Scientist: What is the target?

Colleague: An Hpt domain-containing protein from Roseobacteraceae. Its site is helical, with a hydrophobic patch bordered by acidic and basic residues.

Scientist: Here is the target sequence: MIDWSHVRQLCLEVGAEDFDEVVELFFDEVADTISRIETLTDLSNLAEDMHFLKGSALSLGFSQMSQLCHEGEKAAEKGESDSVDIDAIIESYTLSKQEFLENYRLKLAA

And the starting 70-residue minibinder: SPRVVRALQALFERYAREYRRRRAAAADEDDDFADDDSADELEAIIDFLERITERMVERIEEEERRRRAQ

This is the structural model for those sequences.
């Protein structure tokens, strides 16, 4: 589920002519983090990764992902990184990214 | 592109200003700003935008360095 009201606000602030480039940049940087956590064995930096992914999810209006990352960040800060459901976060990202890329040009054209 | 960097910097500054405004408002109301979920969300967005902007600037500087070396 994507918060299109927030995405529309982001587009207005960036400018419609630059928004596609901004979107590509956001996904390029997030993809690096997603790829690293897929195979992560050292969880000592997980809170920082969750914080980054939370900010990216909030910026893109990925409401479910942002909540999952928030929960992961809090768990990691308590020393409970083993309890973080990384696979659920990656699945939420994958589904949200697909919905976003398939729809955002149409959603913002009106 | 340099225009995109400027747009991202402006966006970062707007969220940072909103964050500071909310912190000031919470102090006036004697509220505990540390427990404010919207402040937490703004901080995460701000940190994300800062990292993205820094990466974009690095890309532009590296491209300029490579062009001079040619």
């Amino acid at each position: 589920m994507i918060d299109w009201s927030h995405v529309r606000q982001l587009c207005l602030e960036v400018g419609a002519e630059d928004f596609d480039e901004v979107v590509e940049l956001f996904f390029d940087e997030v993809a690096d983090t997603i790829s690293r956590i897929e195979t992560l064995t050292d969880l000592s930096n997980l809170a920082e990764d969750m914080h980054f992914l939370k900010g990216s999810a909030l910026s893109l209006g990925f409401s479910q992902m942002s909540q999952l990352c928030h929960e992961g960040e809090k768990a990691a800060e308590k020393g409970e990184s083993d309890s973080v459901d990384i696979d659920a976060i990656i699945e939420s990202y994958t589904l949200s990214k697909q919905e976003f890329l398939e729809n955002y040009r149409l959603k913002l054209a009106a | 592109s340099p225009r995109v960097v400027r747009a991202l910097q402006a966006l970062f500054e707007r969220y940072a200003r909103e964050y500071r405004r909310r912190r000031a408002a919470a102090a006036d109301e004697d509220d505990d700003f540390a427990d404010d979920d919207s402040a937490d969300e703004l901080e995460a967005i701000i940190d994300f935008l800062e990292r993205i902007t820094e990466r974009m600037v690095e890309r532009i500087e590296e491209e300029e360095r490579r062009r001079r070396a040619q």

How do they meet?

Colleague: Binder helix 1 lies along target Glu13, Asp18 and Glu21. From helix 2, Phe48 nestles among target Phe26, Val30, Phe52, Gly55, Ser56 and Ser59. All structures and outcomes here are predictions, with no measured affinities behind them. Each candidate mutates the template, the best binder so far, and is compared with it.

Scientist: What does Val4Leu + Phe12Arg do?

Colleague: It is expected to help, and becomes the template. Leu4 keeps valine's contact with target Glu21 but loses Asp18, while position 12 stays off the interface. These contacts don't explain the gain.

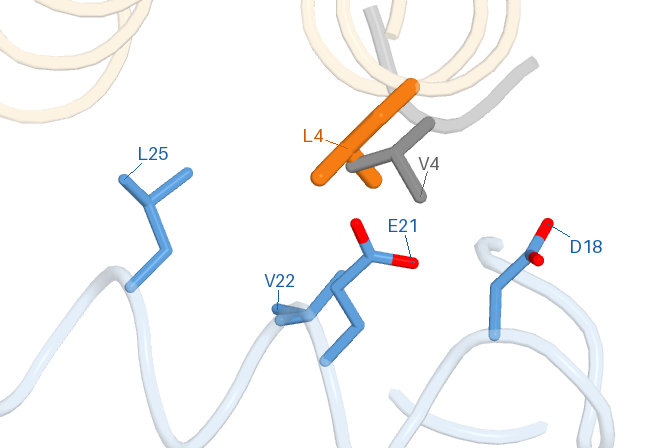
Val4Leu near target Asp18, Glu21, Val22 and Leu25, with the old side chain gray, the new orange and the target blue. Throughout, dashed lines are the polar contacts of just the one model drawn; some don't hold up in repeat predictions, and the text doesn't count them.

Scientist: And Arg14Thr + Tyr15Ser + Phe48Met?

Colleague: That is expected to hurt. Thr14 loses arginine's salt bridge to target Glu13, and Met48 loses target Ser59. Flexible methionine may fill the pocket less well than a flat ring.

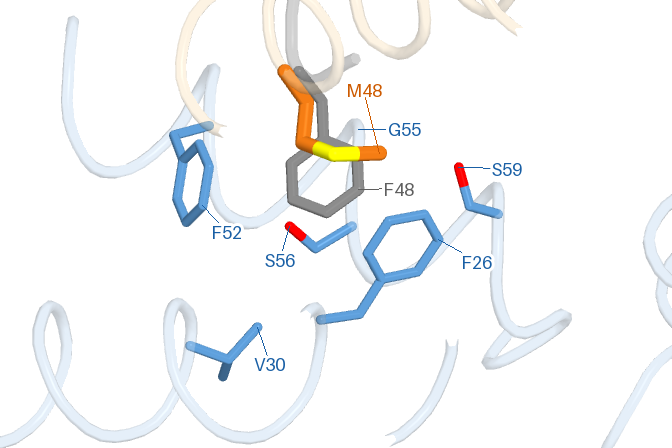
Phe48Met among target Phe26, Phe52, Gly55 and Ser59.

Scientist: How about Ser1Gly + Ala16Val + Ile52Val?

Colleague: This candidate is expected to help, so it is the new template. Val52 retains isoleucine's contacts with target Leu25, Phe26 and Glu29, and binder Leu8 gains target Val22. Gly1 and Val16 make no lasting contact. The smaller valine might let the helices settle closer.

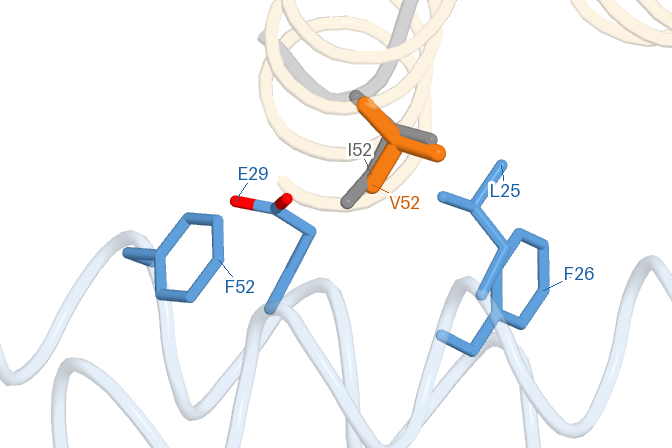
Ile52Val beside target Leu25, Phe26 and Glu29.

Scientist: What about Leu4His + Leu11Trp + Ile45Tyr?

Colleague: Together they are expected to hurt. Trp11 adds target Gln9 and Tyr45 hydrogen-bonds to target His6, but His4 loses target Glu21, and binder Leu49 leaves target Phe26. The bulky rings may gain edge contacts at the expense of central packing.

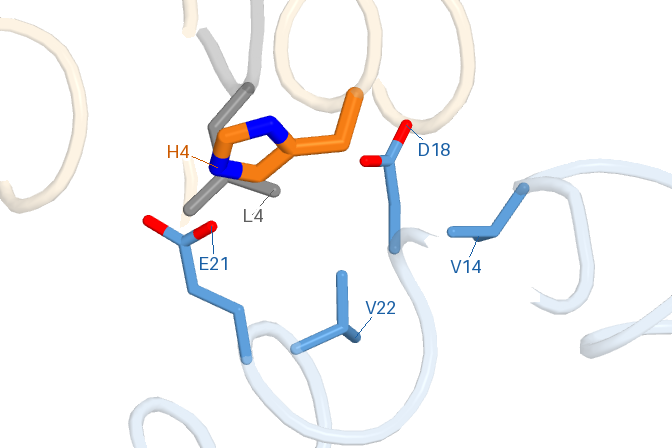
Leu4His near target Asp18, Glu21 and Val22.

Scientist: Phe48Tyr + Arg55Met + Arg59Asn?

Colleague: The set is expected to hurt. Tyr48 adds a hydrogen bond to the backbone of target Phe26, but the arginines' salt bridges to target Glu29 and Asp28 disappear. Either losing those charges or burying a hydroxyl could be costly.

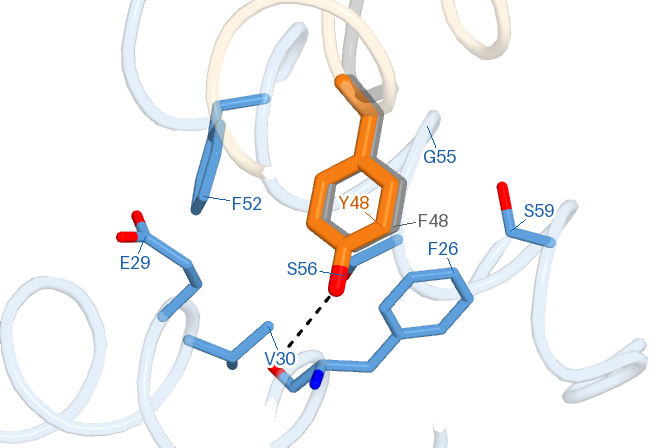
Phe48Tyr among target Phe26, Val30 and Phe52.

Scientist: How does Arg3Lys + Leu49Asn + Arg55Lys fare?

Colleague: It is expected to hurt. Lys3 switches the salt bridge from target Asp18 to Glu17, and Lys55 touches target Glu29 without arginine's bridge. Polar Asn49 loses leucine's contact with target Phe26, plausibly weakening the hydrophobic core.

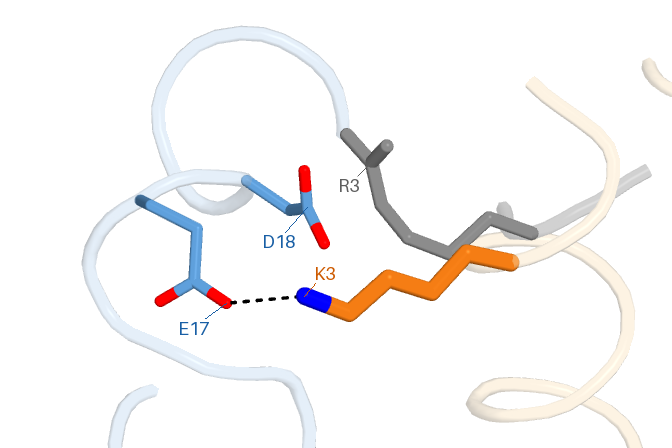
Arg3Lys beside target Glu17 and Asp18.

Scientist: And Ala10Arg + Phe33Glu + Glu41Asp?

Colleague: Little change is expected, so the template stays. Positions 10 and 33 remain off the interface. Asp41 gains a salt bridge to target Lys54 as binder Asp40 loses its own, apparently an even trade.

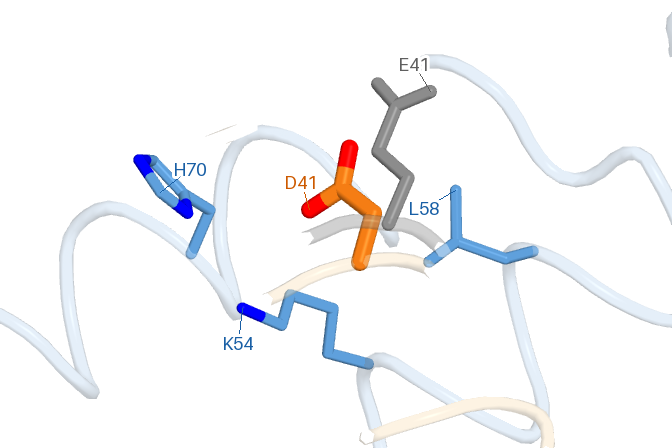
Glu41Asp near target Lys54, Leu58 and His70.

Scientist: What comes of Arg14Gly + Asp40Ser + Thr53Val?

Colleague: No real difference is expected. Gly14 gives up target Glu13, and position 53 has no partner. Ser40 replaces aspartate's links to target Lys54 and His70 with a hydrogen bond to Lys54, and removes a negative charge near target Glu73. That relief may offset the losses.

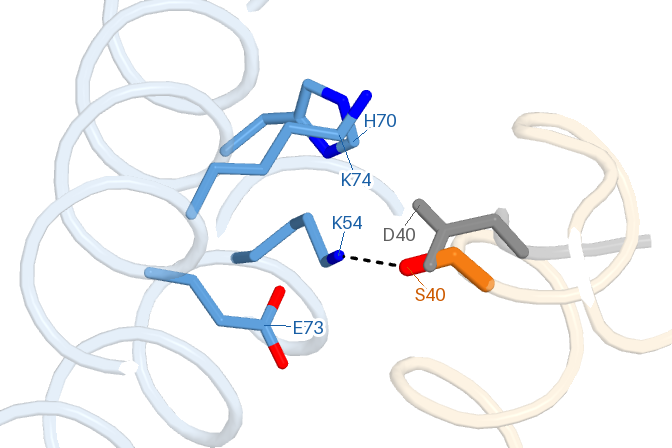
Asp40Ser near target Lys54, His70 and Glu73.

Scientist: Tyr15Ile + Ala44Val?

Colleague: The pair is expected to hurt. Ile15 loses tyrosine's glancing contact with target His6. Val44 adds target His51 and Leu58 to alanine's Lys54 contact, but binder Asp40 loses its bonds to target Lys54 and His70. A branched side chain may crowd this close approach.

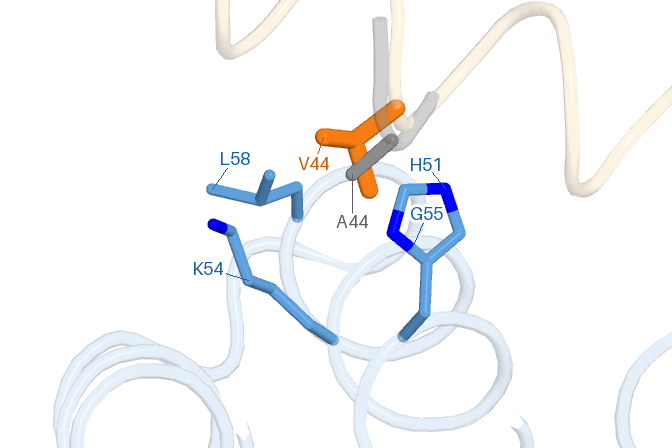
Ala44Val against target His51, Lys54 and Leu58.

Scientist: What happens with Tyr15Asn + Arg51Trp + Val52Tyr?

Colleague: It is expected to hurt badly. Trp51 adds contact with target Glu29 but has no charge to complement it. Tyr52 reaches the backbone of target Val22 and Phe26, while binder Leu8 loses both residues, suggesting that the ring displaces it. Asn15 has no partner.

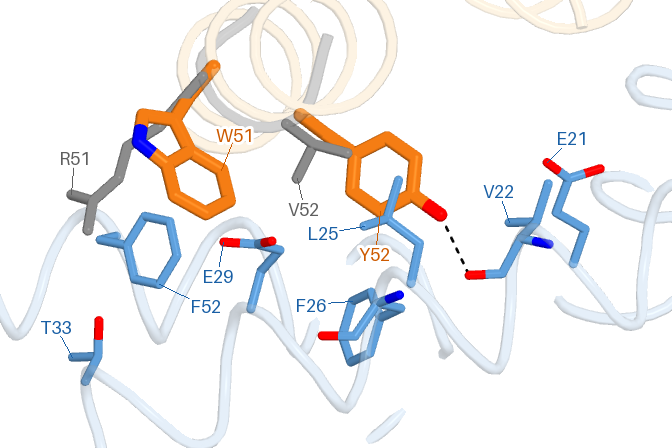
Val52Tyr and Arg51Trp near target Val22, Phe26, Glu29 and Phe52.

Scientist: And Arg3Tyr + Glu43Arg?

Colleague: These are expected to make little difference. Tyr3 drops the salt bridge to target Asp18, so that bridge seems dispensable. Position 43 only grazes target His51 with either charge.

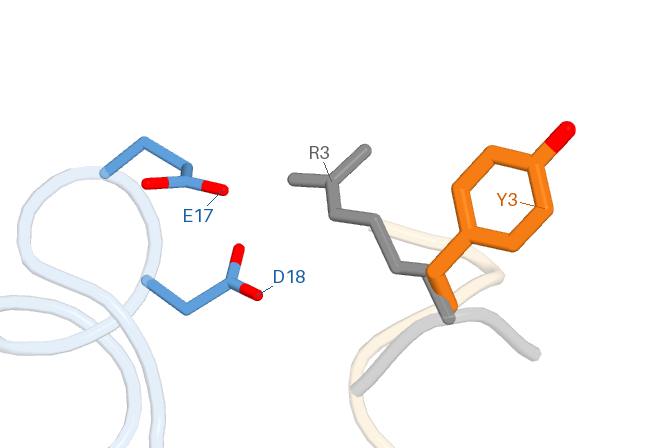
Arg3Tyr near target Glu17 and Asp18.

Scientist: How about Asp40Ser + Glu41Asn + Ile60Val?

Colleague: This combination is expected to help, and takes over as the template. Ser40 and Asn41 both hydrogen-bond to target Lys54, Asn41 keeps target Leu58, and binder Arg51 gains a salt bridge to target Glu29. Position 60 has no partner. Shedding two negative charges may suit this largely acidic site, though Asp40Ser brought no gain with its earlier companions.

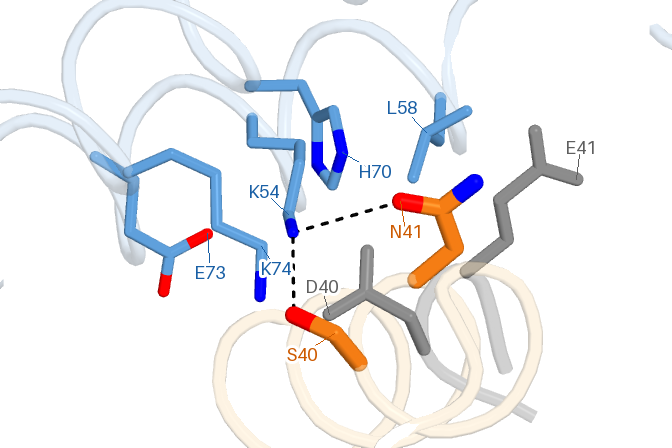
Asp40Ser and Glu41Asn near target Lys54, Leu58 and Glu73.

Scientist: Ala10Arg + Glu43Lys + Val57Ala?

Colleague: Expect essentially no change. Lys43 rests against target His51, which glutamate only brushed, to no evident benefit. Positions 10 and 57 stay clear of the target.

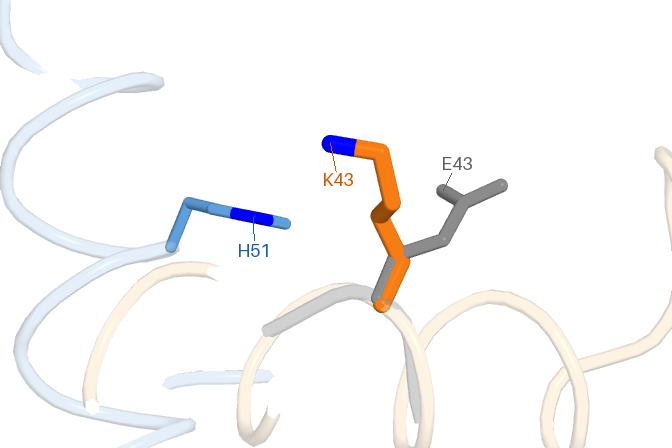
Glu43Lys beside target His51.

Scientist: What does Arg3Asn + Leu8Ala do?

Colleague: It is expected to hurt. Asn3 loses salt bridges to target Glu17 and Asp18, and Ala8 no longer reaches target Phe26. Since an earlier candidate tolerated losing Arg3, the missing leucine is the likelier cause.

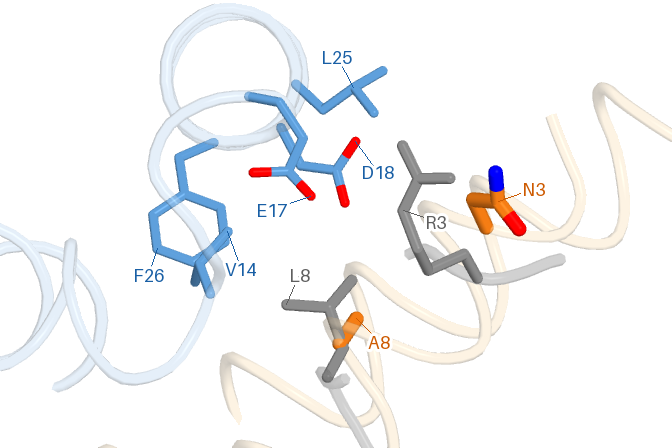
Arg3Asn and Leu8Ala near target Glu17, Asp18 and Phe26.

Scientist: And Leu11Ile + Arg14Gly + Ile45Val?

Colleague: The expected effect is about neutral. Ile11 still touches target Glu13, and Val45 target Leu58. Gly14 again sacrifices the Glu13 salt bridge, which suggests it contributes little.

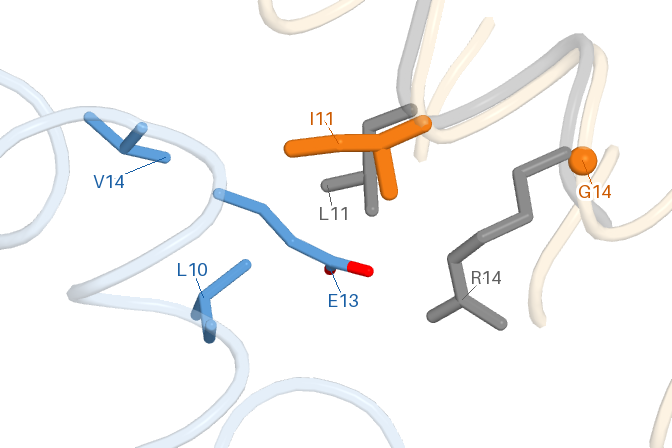
Leu11Ile and Arg14Gly near target Leu10, Glu13 and Val14.

Scientist: How does Leu4Tyr + Ser40Leu + Phe48Met fare?

Colleague: This one is expected to hurt considerably. Tyr4 hydrogen-bonds to target Glu21 but loses Val22. Leu40 exchanges the hydrogen bond to target Lys54 for contact with His70. Met48 misses target Val30 and Ser59, again hinting at an underfilled pocket.

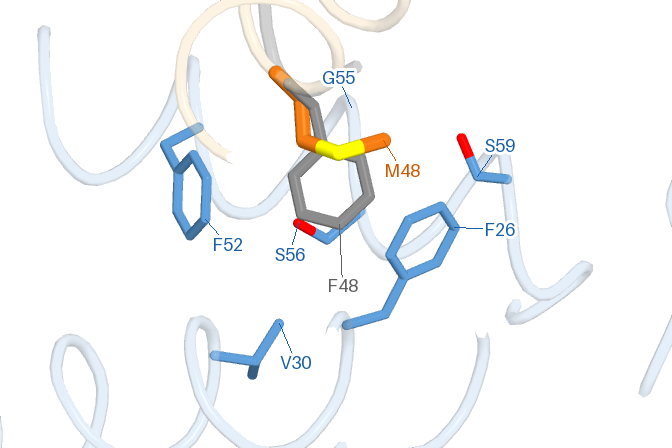
Phe48Met among target Phe26, Val30, Phe52 and Ser59.

Scientist: What about Arg3Tyr + Ala44Pro + Arg59Glu?

Colleague: They are expected to hurt a great deal. Pro44 adds contact with target Gly55, but proline probably distorts helix 2, and binder Ser40 loses its bond to target Lys54. Glu59 reverses the charge that paired with target Asp28, and Tyr3 forfeits arginine's salt bridges.

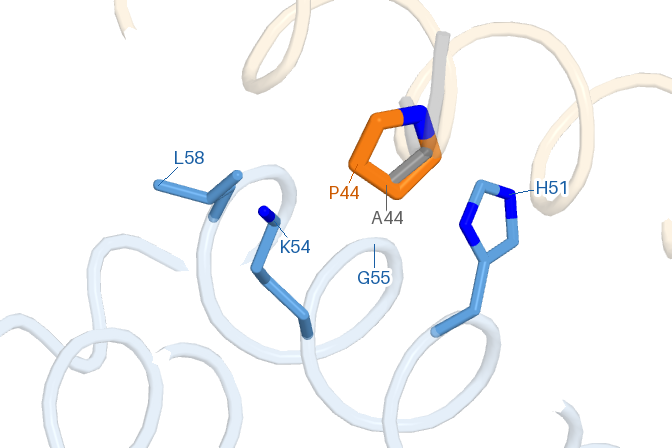
Ala44Pro against target His51, Lys54 and Gly55.

Scientist: And Arg14Glu + Arg51Lys + Arg59Glu?

Colleague: That is expected to hurt. Glu14 puts a like charge beside target Glu13, and Glu59 loses target Asp28. Lys51 still touches target Phe52, but lacks arginine's salt bridge to Glu29 and hydrogen bond to Thr33. Adding acids opposite acids probably causes repulsion.

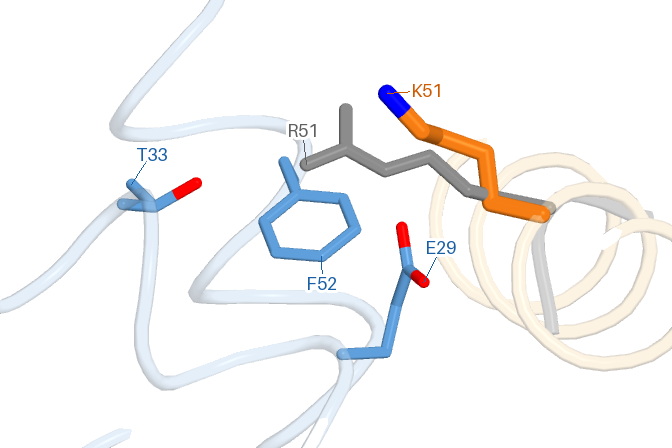
Arg51Lys near target Glu29, Thr33 and Phe52.

Scientist: Which design is best overall?

Colleague: The one carrying Val4Leu + Phe12Arg, Ser1Gly + Ala16Val + Ile52Val, and Asp40Ser + Glu41Asn + Ile60Val. It is predicted to be far better than the start, with a confidently modelled interface: GPRLVRALQALRERYVREYRRRRAAAADEDDDFADDDSASNLEAIIDFLERVTERMVERVEEEERRRRAQ

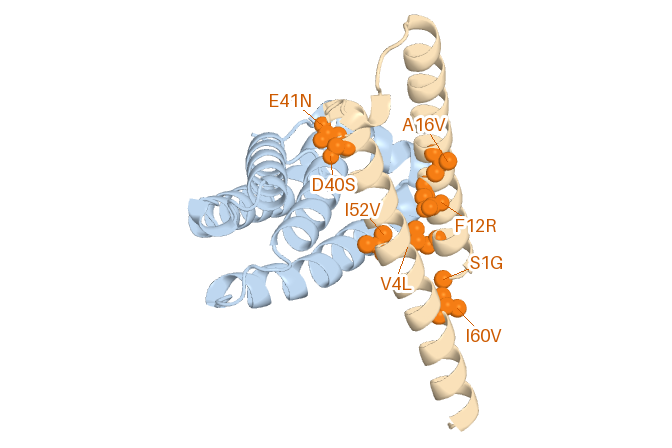
The final complex, target pale blue and binder pale orange, with side chains that differ from the start as orange spheres.

Scientist: So what does this target want from a binder?

Colleague: Mutations came in groups, so individual roles are inferences. The predictions favor a snug hydrophobic core: binder Phe48 in the pocket lined by target Phe26 and Phe52, with aliphatic Leu4, Leu8 and Val52 against target Val22, Leu25 and Phe26. They favor arginines at binder positions 51, 55 and 59 facing target Glu29 and Asp28, small Ala44, and neutral, polar Ser40 and Asn41 at target Lys54. Binder Arg3 and Arg14 look more expendable.

They disfavor shrinking binder Leu8, replacing Phe48, a bulky ring at 52, valine or proline at 44, and acids facing the target's acidic rim.